# Nanobody design against an XRE-family transcriptional regulator

The target is a Methylobacteriaceae transcriptional regulator with an XRE-family helix-turn-helix domain.

Target sequence (possibly a single domain): MTPDDFKAWRLALGFSQQEAADRLGVSRGSVENYERGHRREDHRPVEIPLPIERSCQAVALEEADKRGDVKLLTGELKARVLRMSELLRERKVKA

Starting nanobody, numbered sequentially like the target: EVQLVESGGGVVQPGGSLRLSCVASRIISSTSSKAWYRQTPGNQRDWLATITSDGKTGYADSVKGRFTVSRDNAKNTVYLQMNSLRPEDTALYYCRDERYLYWGQGTLVTVSS

Predicted structure:
């Protein structure tokens, strides 16, 4: 997950940086760093951790469900949801 | 379970050099961002150097120009070349995977005359 991917995720959901921070359980400063790709004070490079990437996917899924808006499902998350939907349909048919 | 193993620490005189190694287990991506930190007794771990997934590097001001981070993705290994060592570089040195958020157990570097 790149800085641009993270920002695209946040903007697609209509979140401010603070709202994204609240939903991910991190500080707003962390969200700023994820979108920038480094810490401003010491220029330390910042990579988005795997738990954060997974949390972004979970939040997008939750919001798509709540809003009834499948357009919030993009990329690998959308592909995974489509595969799981088909598997659930097949299991129901076989039962 | 140990996911990162540092090595290469030891005793060296001021002005000397050491190369630290950090070997990652195969469950950690060979290209994930890695960083080096150090800790003295009674203090927080201080960030020293990072190598990103795309190979960019960054250094803390205290080590810039003296320390170099590099990686060998085929060996799942990250290195810290430490030159012009000073007594204040004496510390326990840690490797961290910044994507998977694992720490190594540390390797001790002592710089003393």
């Amino acid at each position: 997950m790149t800085p641009d991917d993270f920002k695209a995720w946040r903007l697609a959901l209509g979140f401010s940086q603070q709202e994204a921070a609240d939903r991910l359980g991190v500080s707003r400063g962390s969200v700023e760093n994820y979108e920038r790709g480094h810490r401003r004070e010491d220029h330390r490079p910042v990579e988005i951790p795997l738990p954060i990437e997974r949390s972004c996917q979970a939040v997008a899924l939750e919001e798509a469900d709540k809003r009834g808006d499948v357009k919030l499902l993009t990329g690998e998350l959308k592909a995974r949801v489509l595969r799981m939907s088909e598997l659930l349909r097949e299991r129901k048919v076989k039962a | 379970e140990v996911q990162l193993v540092e090595s290469g620490g030891g005793v060296v005189q001021p002005g000397g050099s050491l190369r630290l190694s950090c070997v990652a287990s195969r469950i950690i991506s060979s290209t994930s961002s890695k960083a080096w930190y150090r800790q003295t007794p009674g203090n927080q771990r201080d960030w020293l150097a990072t190598i990103t997934s795309d190979g960019k590097t960054g250094y803390a001001d205290s080590v810039k120009g003296r320390f170099t981070v590099s990686r060998d993705n085929a060996k799942n290994t990250v290195y810290l070349q430490m030159n012009s060592l000073r007594p204040e570089d004496t510390a326990l040195y840690y490797c961290r995977d910044e994507r998977y958020l694992y720490w190594g157990q540390g390797t001790l570097v002592t710089v003393s005359s």

All structures and changes in binding described here are predictions, not measurements.

Design 1. Once Ser32Arg is made in the binder's CDR1, the predicted interaction is severely undermined relative to the starting sequence, which remains the baseline. Ser32 only grazes target Glu47, and arginine finds no steady partner despite its complementary charge. Binder Ser33 also loses its backbone hydrogen bond to Glu47, and binder Leu101 leaves target Pro51, suggesting a disturbance beyond the substituted site.

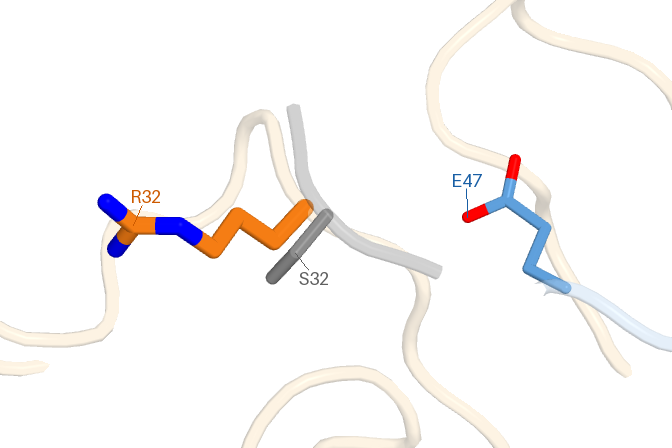
Ser32Arg near target Glu47, with the old side chain in gray, the new one in orange and target residues in blue. These views use one predicted model apiece and draw its polar contacts as dashes; some don't hold up in repeat predictions, and the text doesn't count them.

Design 2. Combining Thr50Ser in CDR2 with Arg99Lys in CDR3 impairs predicted binding. Serine still rests against target Pro45, though binder Trp47 no longer does. Lysine keeps the backbone hydrogen bond and packing with target Leu50 and adds packing on target Glu47, but lacks arginine's salt bridge to target Glu53 and its hydrogen bond to the target's Ile48 backbone. A new hydrogen bond from binder Ser33 to Glu47 apparently does not compensate.

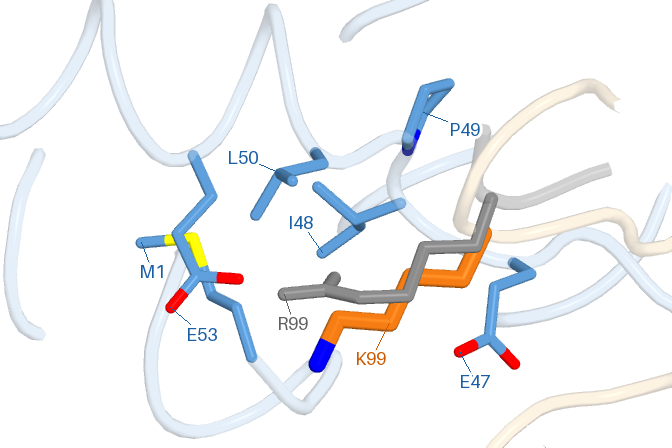
Arg99Lys with target Glu47, Ile48, Pro49, Leu50 and Glu53.

Design 3. The Ser53Asn, Leu101His variant is expected to bind much worse. In the baseline, binder Ser53 in CDR2 brushes target Glu47, while Leu101 in CDR3 lies against target Pro49 and Pro51. A polar histidine ring may fit these prolines poorly, but the variant cannot be placed reliably, so neither substitution can be singled out.

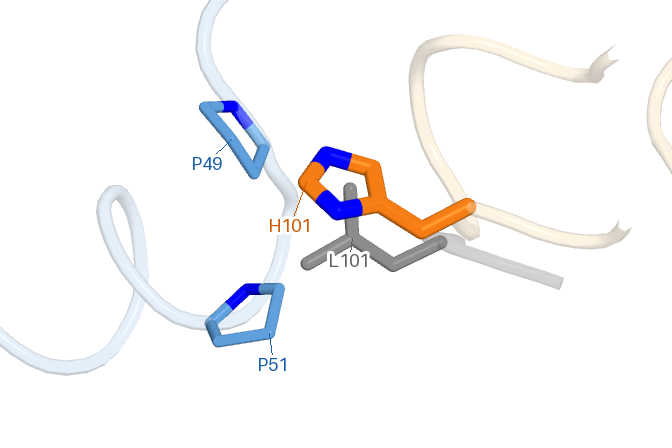
Leu101His beside target Pro49 and Pro51.

Design 4. The effect of Arg99Gln on predicted binding is negative. Glutamine retains only the backbone hydrogen bond with target Leu50, giving up the packing there, the bond to target Ile48 and the salt bridge to target Glu53. Binder Ser33 also loses its backbone bond to target Glu47. The side chain at 99 therefore seems to contribute alongside the main chain.

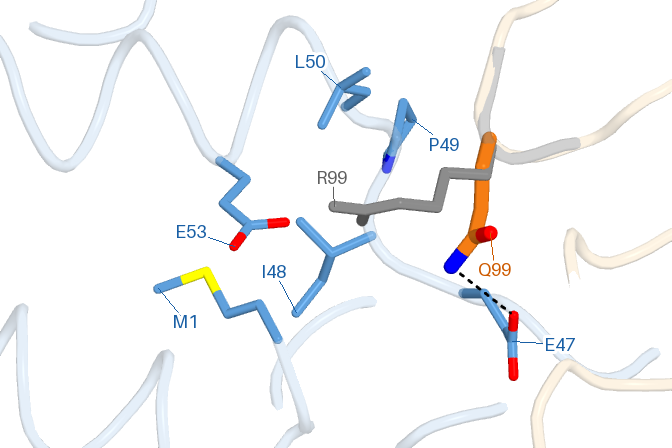
Arg99Gln with the target stretch from Glu47 to Leu50, and Glu53.

Design 5. With Arg99His and Leu101Ile, the binder appears in the model to bind far less tightly, and no dependable pose emerges. Histidine is shorter than arginine and may not reach target Glu53, while isoleucine branches closer to the backbone than leucine and may sit differently on target Pro49 and Pro51. Either could be responsible.

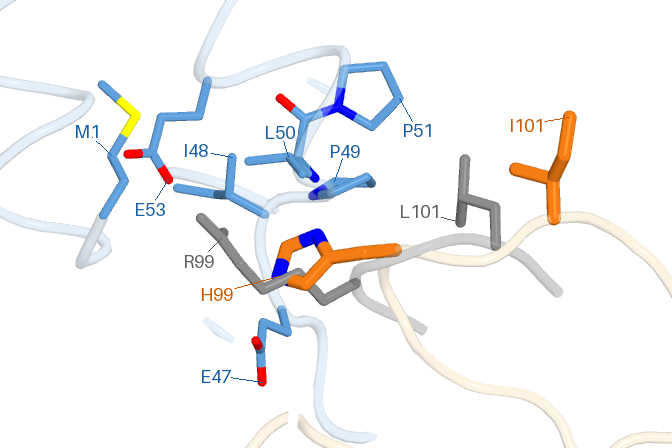
Arg99His and Leu101Ile, overlaid on the baseline pose, near target Pro49, Leu50, Pro51 and Glu53.

Design 6. Once Ser32Gly and Leu101Ile are made, the computed interaction is greatly weakened, and the binder's position is again uncertain. Ser32 has little contact with target Glu47 to lose, although glycine could loosen CDR1. Sharing Leu101Ile with design 5 casts suspicion on isoleucine against the target's prolines, but it is never tested alone.

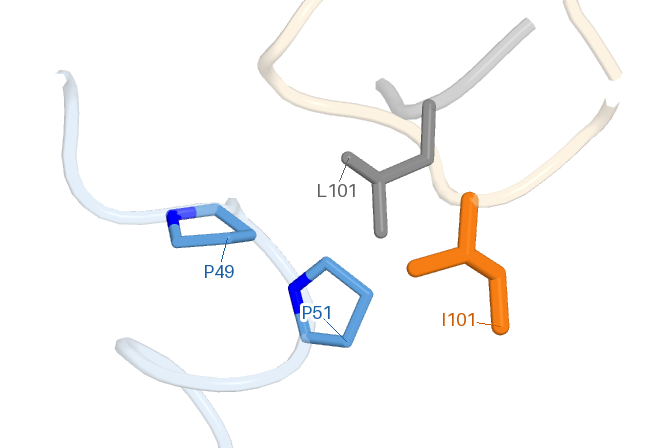
Leu101Ile beside target Pro49 and Pro51.

Design 7. Tyr100Lys, in CDR3, reduces predicted binding. Lysine lies against target Leu50 as tyrosine does, but the neighboring binder Leu101 loses touch with target Pro51. A broad aromatic ring probably covers the leucine and supports the loop better than a flexible, charged chain.

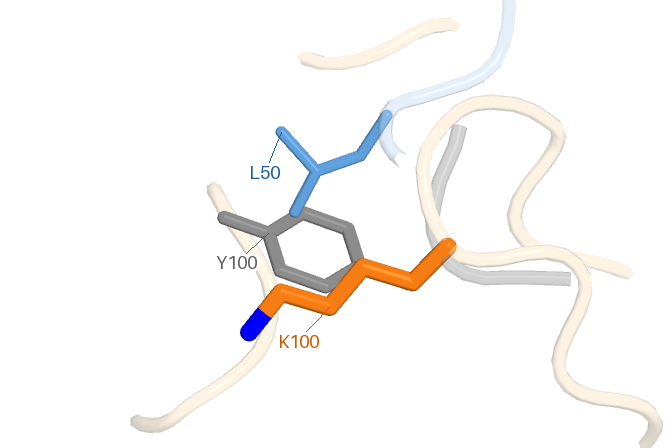
Tyr100Lys against target Leu50.

Design 8. The Ser33Gly, Leu101Gln variant is expected to bind better and becomes the baseline. Glycine keeps the backbone hydrogen bond to target Glu47 without serine's packing, and glutamine stays on target Pro49 but not Pro51. Binder Ser53 gains a backbone hydrogen bond to Glu47 and binder Glu98 now packs against it, while binder Thr52 eases off target Pro45 and Arg99 loses its bond to target Ile48. Removing the serine side chain may let the loops close around Glu47, but the credit belongs to the pair.

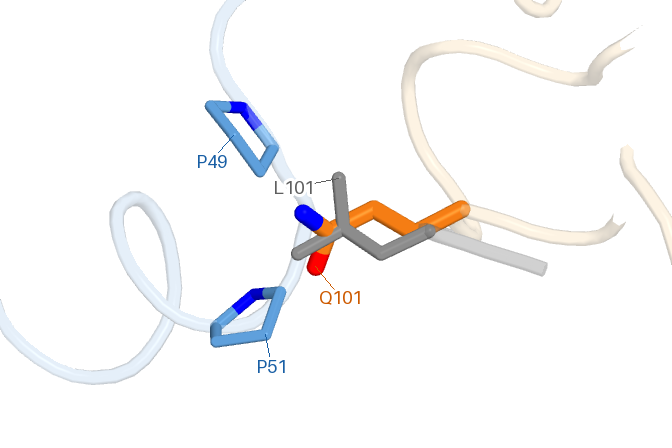
Leu101Gln beside target Pro49 and Pro51.

Design 9. The effect of Gly33Ser with Gln101Asp on predicted binding is strongly negative, leaving no reliable pose. This restores the original residue facing target Glu47 and puts a short, charged side chain where glutamine meets target Pro49. Since Ser33 is compatible with the starting pose, aspartate is the likelier cause, perhaps because its charge is costly to bury against proline.

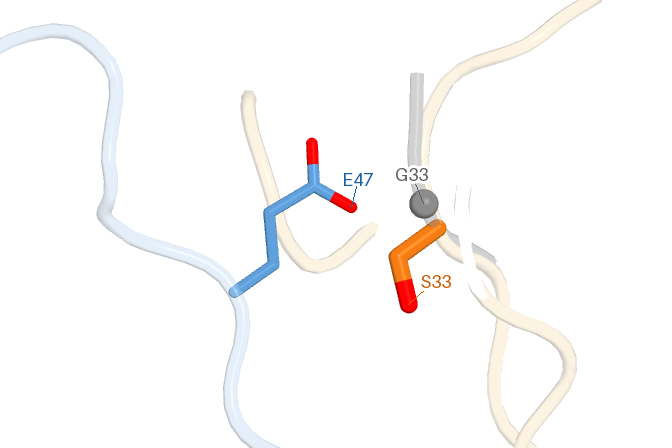
Gly33Ser near target Glu47.

Design 10. With Glu98Gln in CDR3, the modelled binder appears to hold the target far less tightly. It adopts a different pose, in which glutamine merely skims target Pro3, Gly37, His38, His43 and Pro45 instead of packing on Glu47. Removing an acid next to another acid might seem helpful, and the contacts do not explain the result.

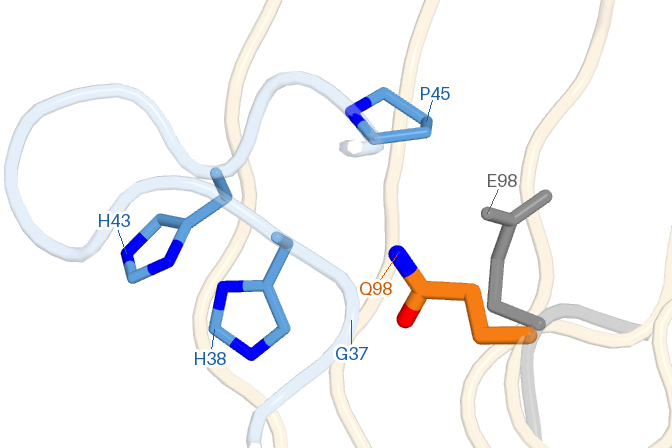
Glu98Gln, with the previous binder overlaid on the new pose, near target Gly37, His38, His43 and Pro45.

Design 11. Once Arg99Tyr is made, the predicted interaction is strengthened, and this becomes the baseline. Tyrosine keeps the backbone hydrogen bond with target Leu50, replaces the salt bridge to target Glu53 with a hydrogen bond, and packs along Pro49, Leu50 and Glu53. It also removes a positive charge near target Arg54. Since neutral glutamine does worse than arginine in design 4, the gain probably depends on the ring's coverage and the hydroxyl's reach, beyond any relief of repulsion.

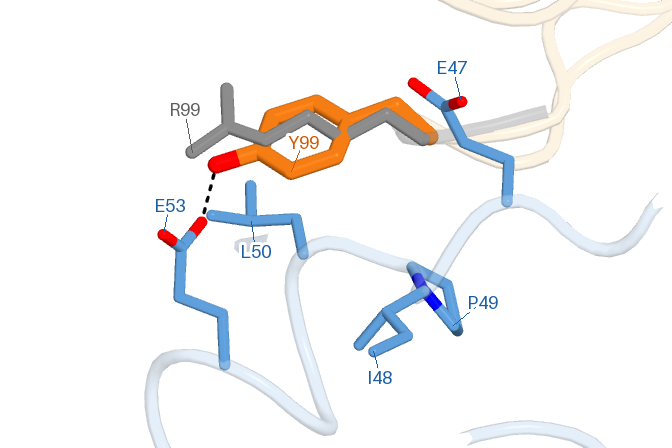
Arg99Tyr with target Pro49, Leu50 and Glu53.

Design 12. Pairing Gly58Asn in CDR2 with Tyr100Gln sharply impairs predicted binding, and the complex has no trustworthy arrangement. Asparagine adds bulk where glycine just reaches target Pro45, and glutamine removes the ring from target Leu50. The result agrees with design 7 in suggesting that the ring matters, though Gly58Asn may contribute.

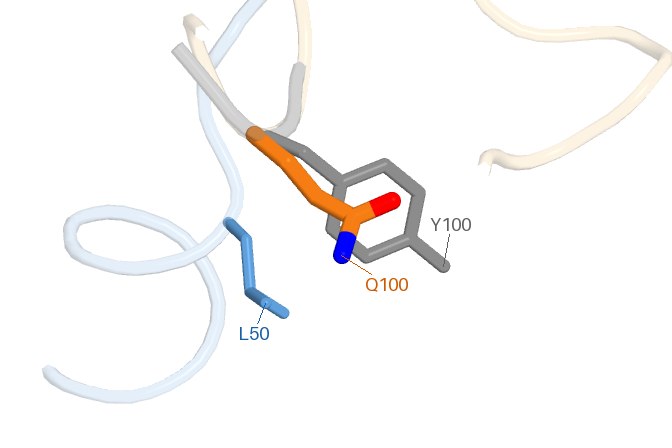
Tyr100Gln, overlaid on the baseline pose, beside target Leu50.

Design 13. The Thr50Glu, Thr57Arg variant is expected to bind much worse. Glutamate trades threonine's packing on target Pro45 for glancing contact with target Arg44, Pro45 and Glu47, while position 57 remains at the edge of Pro45. Binder Tyr37 gains a hydrogen bond to Arg44 and binder Thr52 settles on Pro45, without rescuing the design. A charged group at 50 plausibly suits the proline surface poorly.

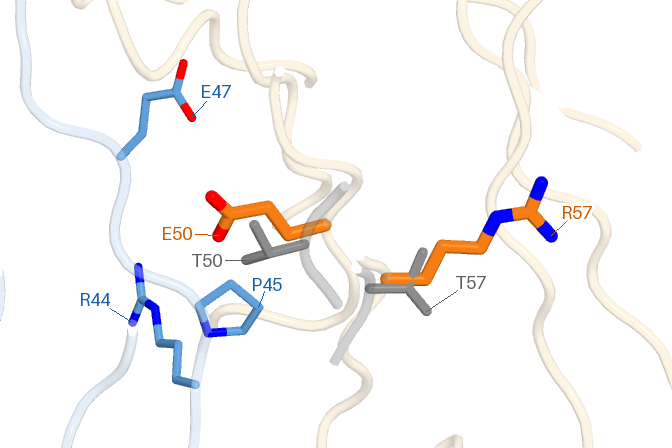
Thr50Glu and Thr57Arg near target Arg44, Pro45 and Glu47.

Design 14. The effect of Thr50Ala with Ser53Gly on predicted binding is negative. Alanine still packs on target Pro45, and binder Tyr37 again bonds to target Arg44. Glycine, however, loses the backbone and side-chain hydrogen bonding between binder Ser53 and target Glu47. That loss is the most visible explanation, although the smaller residue at 50 may also cost something.

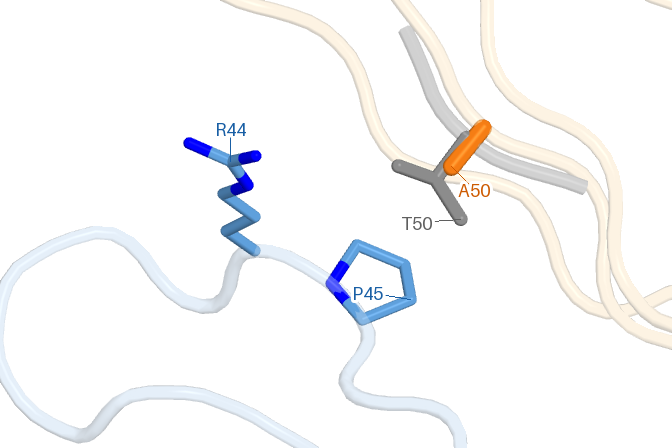
Thr50Ala near target Arg44 and Pro45.

Design 15. With Thr52Ser and Glu98Met, the binder is predicted to bind less tightly. Position 52 stays in marginal contact with target Pro45 and Glu47, while methionine keeps the packing on Glu47 and extends it to target Val46. These contacts do not account for the decline, though design 10 also fares worse without the binder's Glu98.

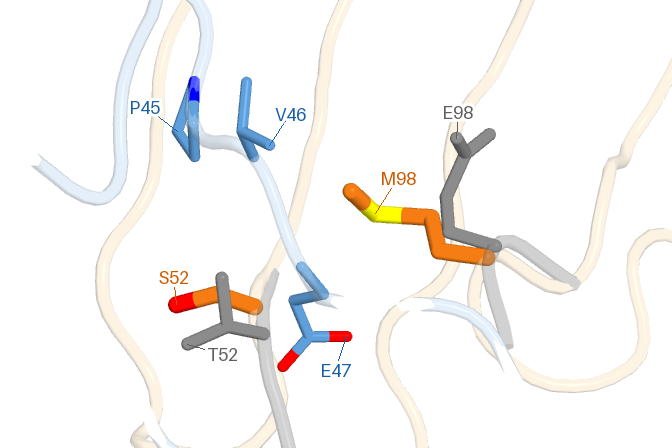
Glu98Met and Thr52Ser near target Pro45, Val46 and Glu47.

Design 16. Once Ser32Arg and Thr57Ile are made, the predicted interaction is strengthened, and both are kept. Arg32 only grazes target Glu47 and Ile57 only grazes target Pro45, like the residues they replace, but binder Thr52 now packs on Pro45. Direct contacts explain little of the gain. Ser32Arg alone is very unfavorable in design 1, so its effect may depend on the intervening substitutions, or Thr57Ile may outweigh it.

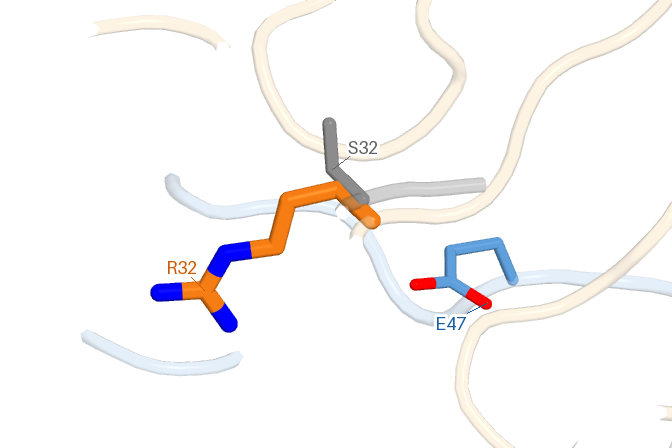
Ser32Arg near target Glu47.

Design 16 is the best overall, carrying Ser32Arg, Ser33Gly, Thr57Ile, Arg99Tyr and Leu101Gln. It has a confidently modelled interface and is predicted to bind far better than the starting nanobody.

Final sequence: EVQLVESGGGVVQPGGSLRLSCVASRIISSTRGKAWYRQTPGNQRDWLATITSDGKIGYADSVKGRFTVSRDNAKNTVYLQMNSLRPEDTALYYCRDEYYQYWGQGTLVTVSS

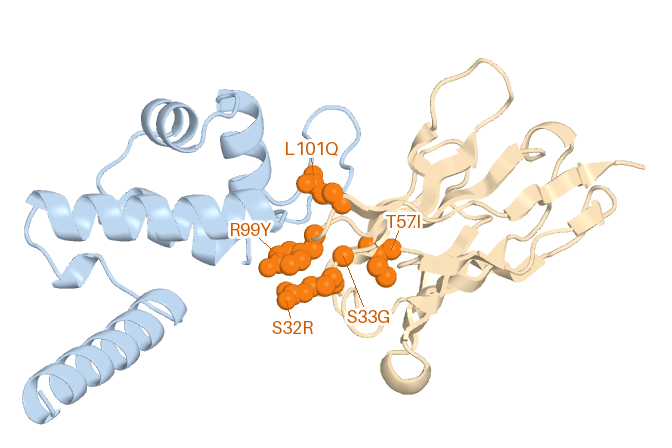
The final complex, with the target in pale blue, the binder in pale orange and side chains that differ from the start as orange spheres.

The predictions favor a binder that follows the target's Arg44 to Ile48 loop onto Pro49, Leu50 and Glu53. Binder Trp47 covers target Arg44 and Pro45, with the small, uncharged Thr50 and Thr52 also on that proline. Target Glu47 is best met by hydrogen bonds from binder Gly33 and Ser53, with Glu98 alongside. In CDR3, the predictions favor tyrosine at 99, to pair with the target's Leu50 backbone and reach its Glu53, an aromatic ring at 100 against Leu50, and glutamine at 101 on Pro49, supported only together with Gly33.

The clearest substitutions to avoid, each tested alone, are glutamine at binder 98 or 99 and lysine at 100. Evidence from pairs also argues against glutamate or smaller residues at 50, glycine at 53, and histidine, isoleucine or aspartate at 101. Charge matching alone is a poor guide here: arginine at 32 forms no salt bridge to target Glu47, and the salt bridge at 99 is given up for a predicted gain.